Scientist: The target is a PepSY domain-containing protein from Rhizobiaceae: MAAALLLAGCQSAPESRTTARPSRQAAPADLQLICANAVVPRAAGARIRPTRSSQIDARRYSVDVDAGGRKFNCIIDTSGRVRSVRPA

The starting nanobody, numbered sequentially, is: QVQLQESGGGLVAAGGSLRLSCAASGNVSSIIRVGWYRQAPGKERELVASITSRGGTDYADSVKGRFTISRDNAKNTVYLAMASLKPEDTAVYYCAAISRGALAGVLSSKDLVSYWGQGTQVTVSS

Predicted starting complex, target first:
């Protein structure tokens, strides 16, 4: 049966493998806010807001953050740990 | 509204250990991050360790490998286990929580509210 499965599965077995499309999914709101909080030390008191986000892979998001017109990029994982904050 | 109460500070010899507790009450479900901060005499307050509502942790370089932050959700309490204490760890330690406000969706930083405990003294002698 393995050979028959290979013949039927390999050529025409499209698992519904939607390979993760991380670039399309926005970060959950709490992760966006954790990123905004992480930018506070660099903002010199400016108002900070997350602007755009997308999923990079199964465990990480990229969150763009605006601080008084200055742009930052925050990489955050699904546990809420901030991996980096860099000027964008 | 969130209230925070620290405990567990005191005097300890160098090389010793302490565990600080930060008990949260009130609207605890709004908390997105809890941090331990410290302020030594003549210095600015600095972040020591933090834990997010999802369990992600982070540490200042000066305490990595010696301090551990953890959370007990059943007790709404965040702990800071401090080991291999040094005289330079002497400070008032503050617990702070960052909460989302009443708004939902993508928010600005003005929708984040900070709550602070009263602080607990840690003195490391030697």
């Amino acid at each position: 049966m393995a050979a028959a499965l290979l013949l039927a599965g390999c050529q025409s077995a499209p698992e519904s493998r939607t390979t993760a499309r991380p670039s399309r999914q926005a970060a959950p709101a709490d992760l966006q806010l954790i990123c905004a909080n992480a930018v506070v030390p660099r903002a010199a008191g400016a108002r900070i807001r997350p602007t755009r986000s997308s999923q990079i892979d199964a465990r990480r998001y990229s969150v763009d953050v605006d601080a008084g017109g200055r742009k930052f990029n925050c990489i955050i994982d699904t546990s809420g740990r901030v991996r980096s904050v860099r000027p964008a | 509204q969130v209230q925070l109460q620290e405990s567990g500070g005191g005097l300890v010899a160098a090389g010793g250990s302490l565990r600080l507790s930060c008990a949260a009450s009130g609207n605890v479900s709004s908390i997105i991050r809890v941090g331990w901060y410290r302020q030594a005499p003549g210095k600015e307050r600095e972040l020591v360790a933090s834990i997010t509502s999802r369990g992600g942790t982070d540490y200042a370089d000066s305490v990595k490998g010696r301090f551990t932050i953890s959370r007990d959700n059943a007790k709404n309490t965040v702990y800071l286990a401090m080991a291999s204490l040094k005289p330079e760890d002497t400070a008032v330690y503050y617990c702070a929580a960052i909460s989302r406000g009443a708004l939902a969706g993508v928010l600005s930083s003005k929708d984040l509210v900070s709550y602070w405990g009263q602080g607990t003294q840690v003195t490391v002698s030697s």

Colleague: Every structure and binding outcome here is predicted, not measured.

Scientist: The first trial is K110R. In the binder's CDR3, Lys110 sits near the target's like-charged Arg47. Is the edited binder worse?

Colleague: Yes, it is predicted to bind far worse, with no reliable pose. Arginine may aggravate the repulsion at this spacing, though that is only an inference.

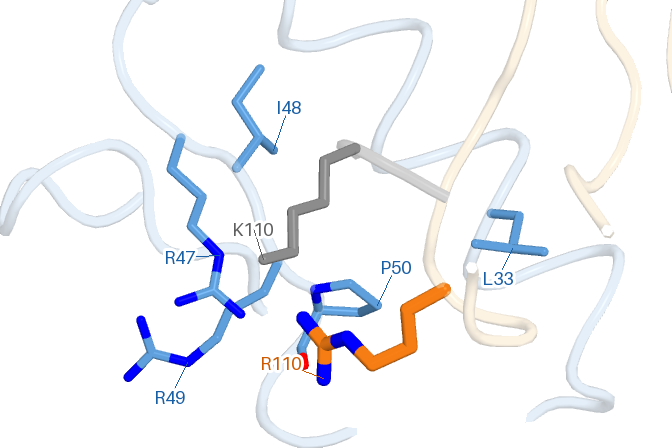
K110R overlaid on the starting pose near target Arg47, with the old side chain gray, the new orange and target residues blue. In every panel, a dashed line is a polar contact in that particular model; a bond that most other predictions lack is treated as absent in the text.

Scientist: Gly56 in CDR2 makes a backbone-to-backbone hydrogen bond with target Ser79. How does G56D change binding?

Colleague: It sharply erodes predicted binding, and no trustworthy complex emerges. Glycine allows close approach and unusual backbone angles, which this contact may require.

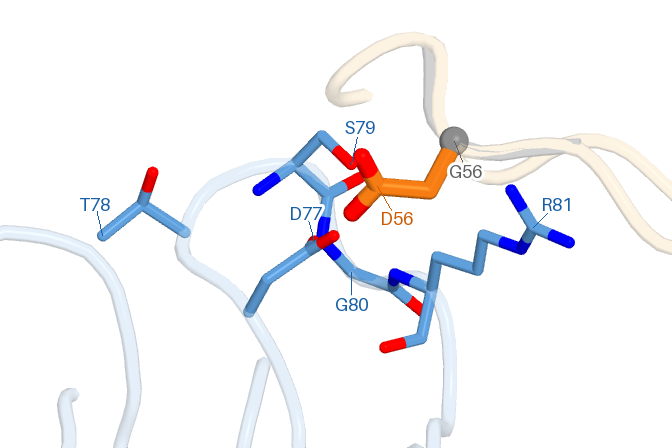
G56D overlaid on the starting pose near target Ser79.

Scientist: Take G56N+I98M+L107P. Besides Gly56's bond, CDR3's Ile98 rests against target Asn37, and Leu107 against target Leu33. Would ordering this give me a better binder?

Colleague: No, the prediction is a much worse one, with uncertain placement. Losing the glycine could suffice, and proline constrains the loop, but the effects can't be separated.

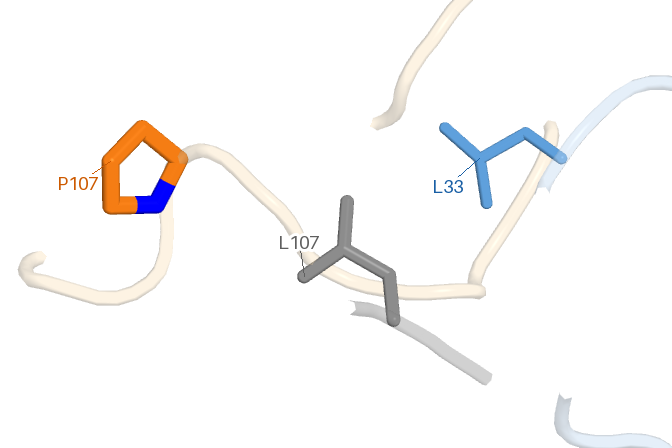
L107P overlaid on the starting pose near target Leu33.

Scientist: In CDR3, Arg100, Leu107 and Leu112 all contact target Leu33, and Leu112 also meets target Asn37. Is the binder improved by R100E+L107I+L112V?

Colleague: It appears not; predicted binding worsens. Glu100 and Val112 only graze the target, while Ile107 takes over the backbone bonding to target Ile48 from the binder's Ser109. Thinner cover over the greasy Leu33 may be the cost.

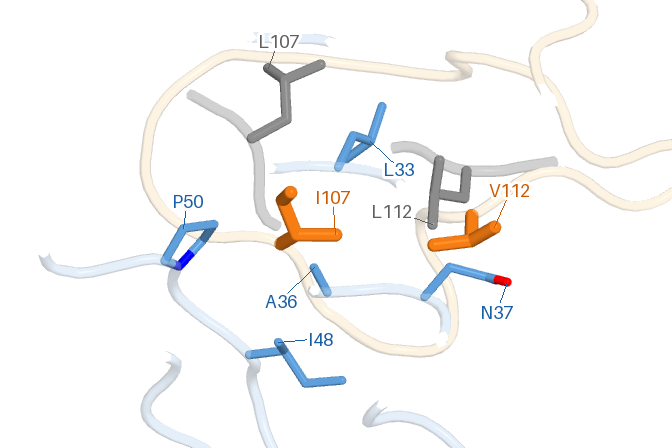
L107I+L112V near target Leu33, Asn37 and Ile48, with the old binder overlaid on the new pose.

Scientist: L107F+S109I+L112G changes the same leucines, plus Ser109, which lies against target Ile48 and hydrogen-bonds to its backbone. What happens to binding?

Colleague: It is predicted to stay about level. Phe107 leans on target Arg47, Ile109 brushes target Val40, and Gly112's backbone bonds to target Asn37. New contacts may offset lost ones. The starting design remains the current lead.

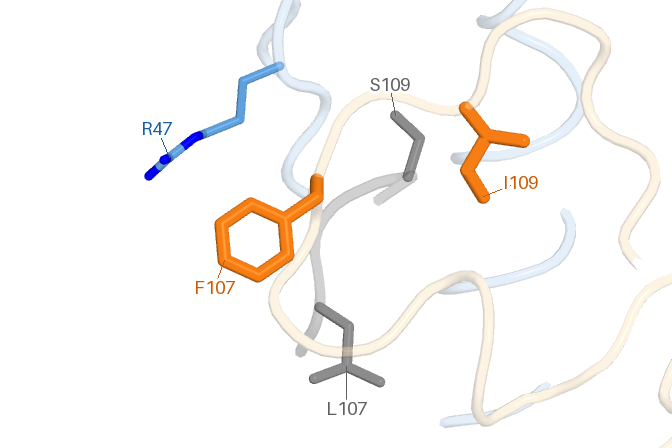
L107F+S109I near target Arg47, with the old binder overlaid on the new pose.

Scientist: Ile32 in CDR1 sits against target Leu33 and Ile34. I only have budget for improvements. Does I32V qualify?

Colleague: It qualifies; predicted binding goes up, making this the current lead. Val32 keeps both contacts and adds target Asp30. The binder's Arg33 and Leu112 now reach target Ile34 and Ala36 respectively, although Ser109 loses a hydrogen bond. Trimming one carbon probably lets the binder settle closer against the target's helix.

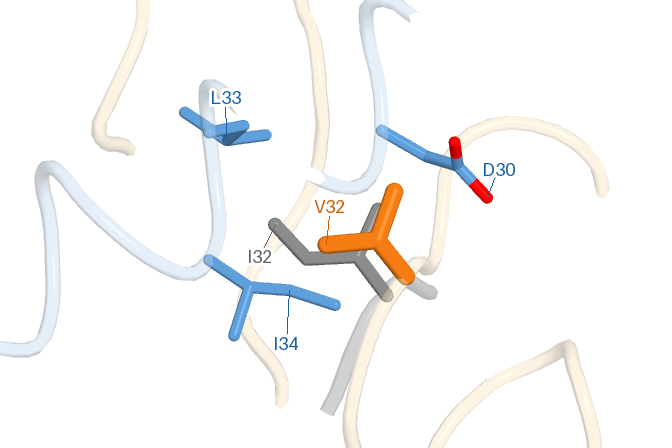
I32V beside target Asp30, Leu33 and Ile34.

Scientist: G56R replaces the glycine bonded to target Ser79. Is that worse than the current lead?

Colleague: Yes, far worse in the prediction, with no dependable pose. Acidic and basic replacements fare alike, suggesting that the trouble is having a side chain here, whatever its charge.

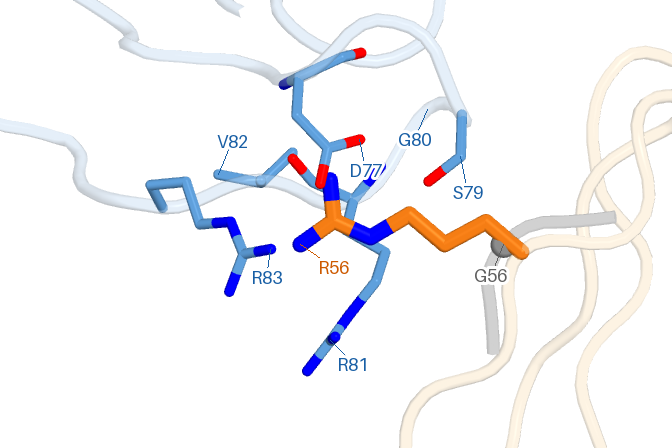
G56R overlaid on the earlier pose near target Ser79 and Arg81.

Scientist: Now D58N+L107A+S109G. CDR2's Asp58 forms a salt bridge with target Arg81. Leu107 contacts target Gln32, Leu33 and Pro50, while Ser109 meets target Arg47 and bonds to target Ile48's backbone. How does binding change?

Colleague: Predicted binding gets a boost, and all three edits join the current lead. Asn58 lies against target Arg81 and Val82, hydrogen-bonding to the latter's backbone. Ala107 and Gly109 make only glancing contact, but the binder's Ala102 gains target Leu33, and Leu112 trades that residue for target Val40. Smaller residues may let CDR3 reseat, though no single edit can be credited.

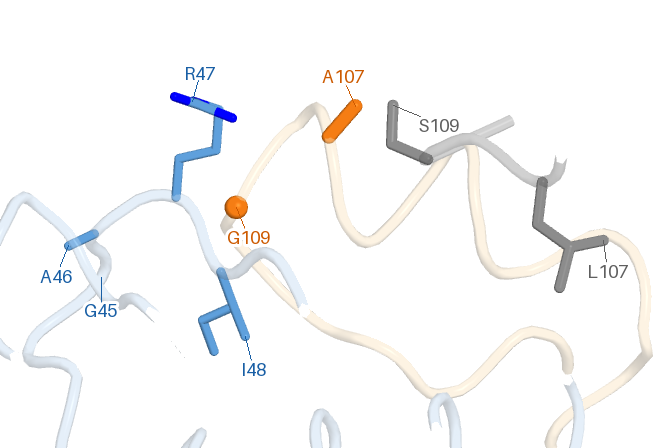
L107A+S109G near target Gly45 through Ile48, with the old binder overlaid on the new pose.

Scientist: CDR2's Thr52 touches target Ile34 and Gly80 and bonds to target Ser79's backbone. Would ordering T52S give me a better binder?

Colleague: Yes, a better one by prediction, and it becomes the current lead. Ser52 keeps the hydrogen bond while giving up the packing, and the binder's Arg33 regains contact with target Ile34, lost in the previous trial. The hydroxyl seems to be what matters, while the methyl may crowd the site.

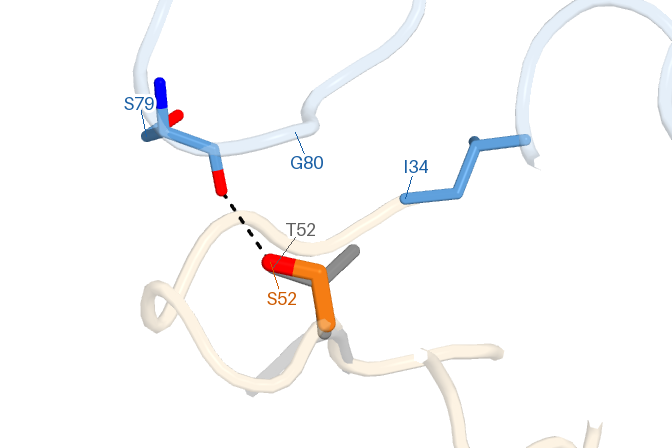
T52S beside target Ile34, Ser79 and Gly80.

Scientist: Consider R33I+R54K+G109K. Arg33 touches target Ile34 and hydrogen-bonds to target Asn37. CDR2's Arg54 contacts target Pro28, Leu31 and Ser79, with a salt bridge to Asp30 and a bond to Thr78's backbone. Gly109 bonds to target Ala46's backbone. Is the binder improved?

Colleague: It appears not; predicted binding worsens greatly. Ile33 packs without hydrogen bonding, Lys109 loses the backbone bond, and Lys54 retains only target Leu31 and Ser79, although the binder's Arg100 picks up target Asp30. Lysine lacks arginine's broad fan of hydrogen-bond donors, but any of these losses could contribute.

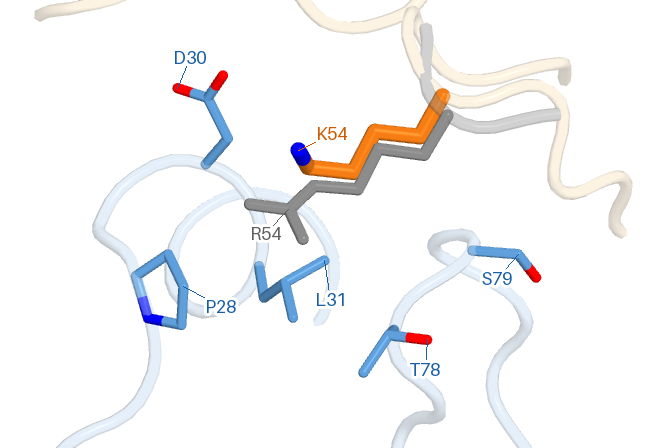
R54K beside target Pro28, Asp30, Leu31, Thr78 and Ser79.

Scientist: R54K+L103T+L112I alters that same arginine and two CDR3 leucines. Leu103 covers target Leu33 and Pro50, and Leu112 covers target Ala36, Asn37 and Val40. What happens to binding?

Colleague: It is predicted to deteriorate badly, leaving no credible pose. Three well-connected side chains change together, so the cause is unresolved.

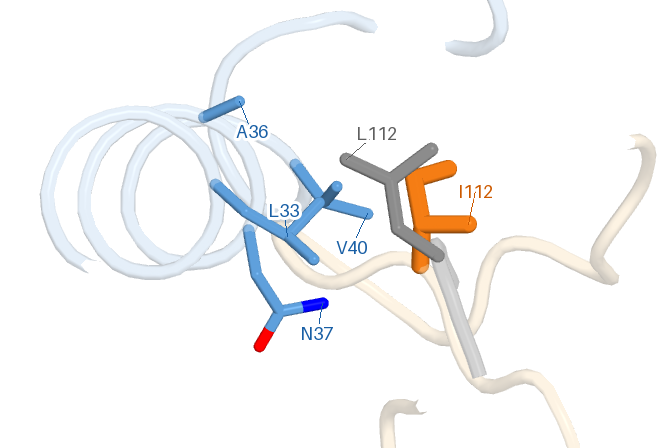
L112I overlaid on the earlier pose near target Ala36, Asn37 and Val40.

Scientist: Val32 now contacts target Asp30 and Ile34. Does V32I qualify for my budget?

Colleague: It doesn't; predicted binding drops steeply and the placement becomes unreliable. This agrees with the earlier gain from valine, and suggests too little room for the extra carbon.

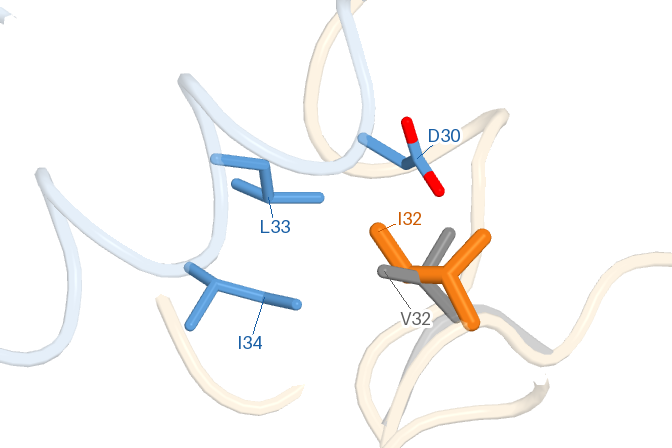
V32I overlaid on the earlier pose near target Asp30, Leu33 and Ile34.

Scientist: CDR3's Ser99 only skims target Leu33. Is the binder worse after S99L?

Colleague: Yes, it is predicted to bind worse. Leu99 makes no better contact, and the binder's Val106 comes away from target Arg47. The added bulk may disturb the loop's shape.

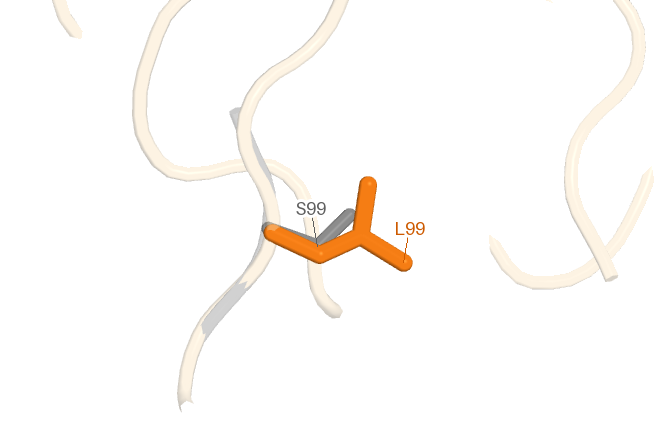
S99L, with no target residue close enough to draw.

Scientist: N58L+L103Y+L112T replaces the asparagine bonded to target Val82, the leucine on target Leu33 and Pro50, and the leucine on target Ala36, Asn37 and Val40. How does binding change?

Colleague: It erodes severely in the prediction, with no convincing complex. Leucine's side chain cannot hydrogen-bond, tyrosine is bulkier, and threonine is shorter and polar. Each is a plausible cause.

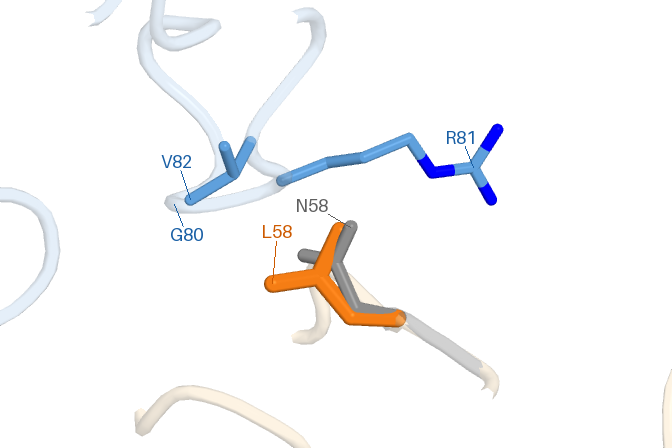
N58L overlaid on the earlier pose near target Arg81 and Val82.

Scientist: In the current lead, Lys110 just brushes target Val40. Would ordering K110R give me a better binder now?

Colleague: No, an equivalent one is predicted, so lysine stays. Arg110 merely grazes target Gly45. This position no longer sits close to target Arg47, which may explain why the same edit is costly in the starting design and harmless here.

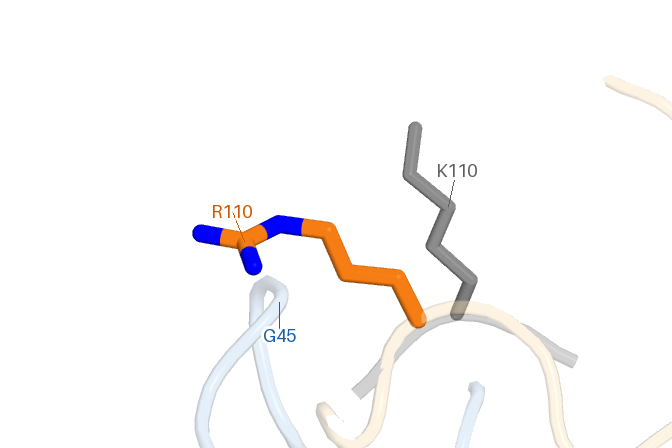
K110R near target Gly45.

Scientist: Leu112 lies across target Ala36, Asn37 and Val40. Is the binder improved by L112I alone?

Colleague: It appears not; predicted binding falls a long way. The pose shifts, carrying Ile112 to target Ile48 and Pro50. The binder's Leu103 loses both its contacts, and Arg54 loses target Pro28. Branching next to the backbone may fit poorly against the helix, consistent with the setbacks involving valine and threonine here and the level result involving glycine.

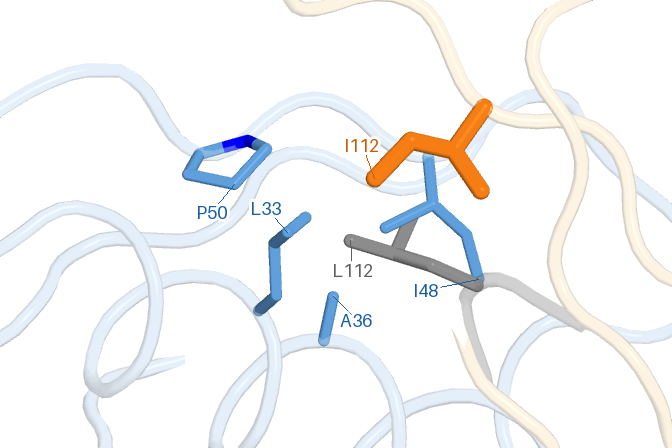
L112I near target Ala36, Ile48 and Pro50, with the old binder overlaid on the new pose.

Scientist: Gly109 makes its backbone bond with target Ala46. What happens to binding with G109K alone?

Colleague: It is predicted to deteriorate. The binder takes a different pose, and Lys109 finds no lasting contact. A long, positive side chain may be unwelcome near target Arg47.

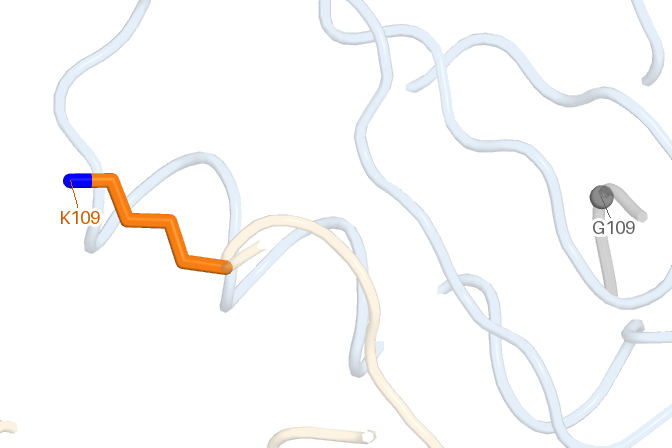
G109K, with the old binder overlaid on the new pose and no target residue close enough to draw.

Scientist: Which design comes out best overall?

Colleague: The one carrying I32V+T52S+D58N+L107A+S109G. It is predicted to bind far better than the start, with a confidently modelled interface: QVQLQESGGGLVAAGGSLRLSCAASGNVSSIVRVGWYRQAPGKERELVASISSRGGTNYADSVKGRFTISRDNAKNTVYLAMASLKPEDTAVYYCAAISRGALAGVASGKDLVSYWGQGTQVTVSS

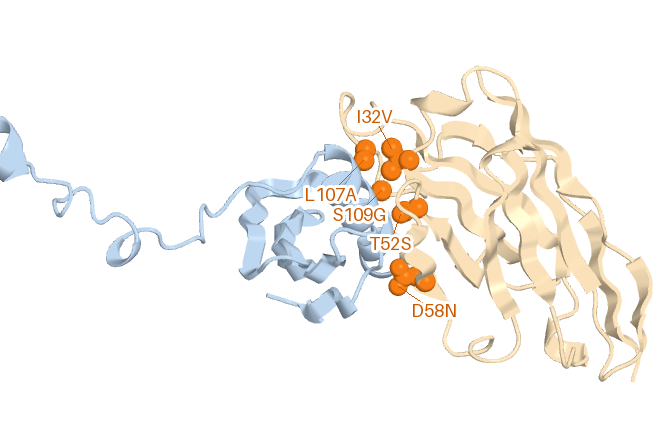
The final complex, with the target pale blue, the binder pale orange and the changed side chains as orange spheres.

Scientist: What does this target want from a binder?

Colleague: The predictions favor snug nonpolar packing along its helix, from the binder's Val32, Ile98, Ala102, Leu103 and Leu112. Polar contacts hold the arrangement: Arg33 to target Asn37, and Arg54 to target Asp30 and Thr78. The target's loop from Ser79 to Val82 offers backbone hydrogen bonds, suited to a small hydroxyl at binder position 52, glycine at 56 and asparagine at 58. Near target Ala46 and Arg47, the favored CDR3 has Val106 for packing and small residues at 107 and 109, though the evidence for 58 and 107 comes from combined edits.

The predictions disfavor side chains at binder position 56, extra bulk at 32, 52 or 99, lysine at 109 and isoleucine at 112. Lysine at 54 is suspect too, though never tried alone.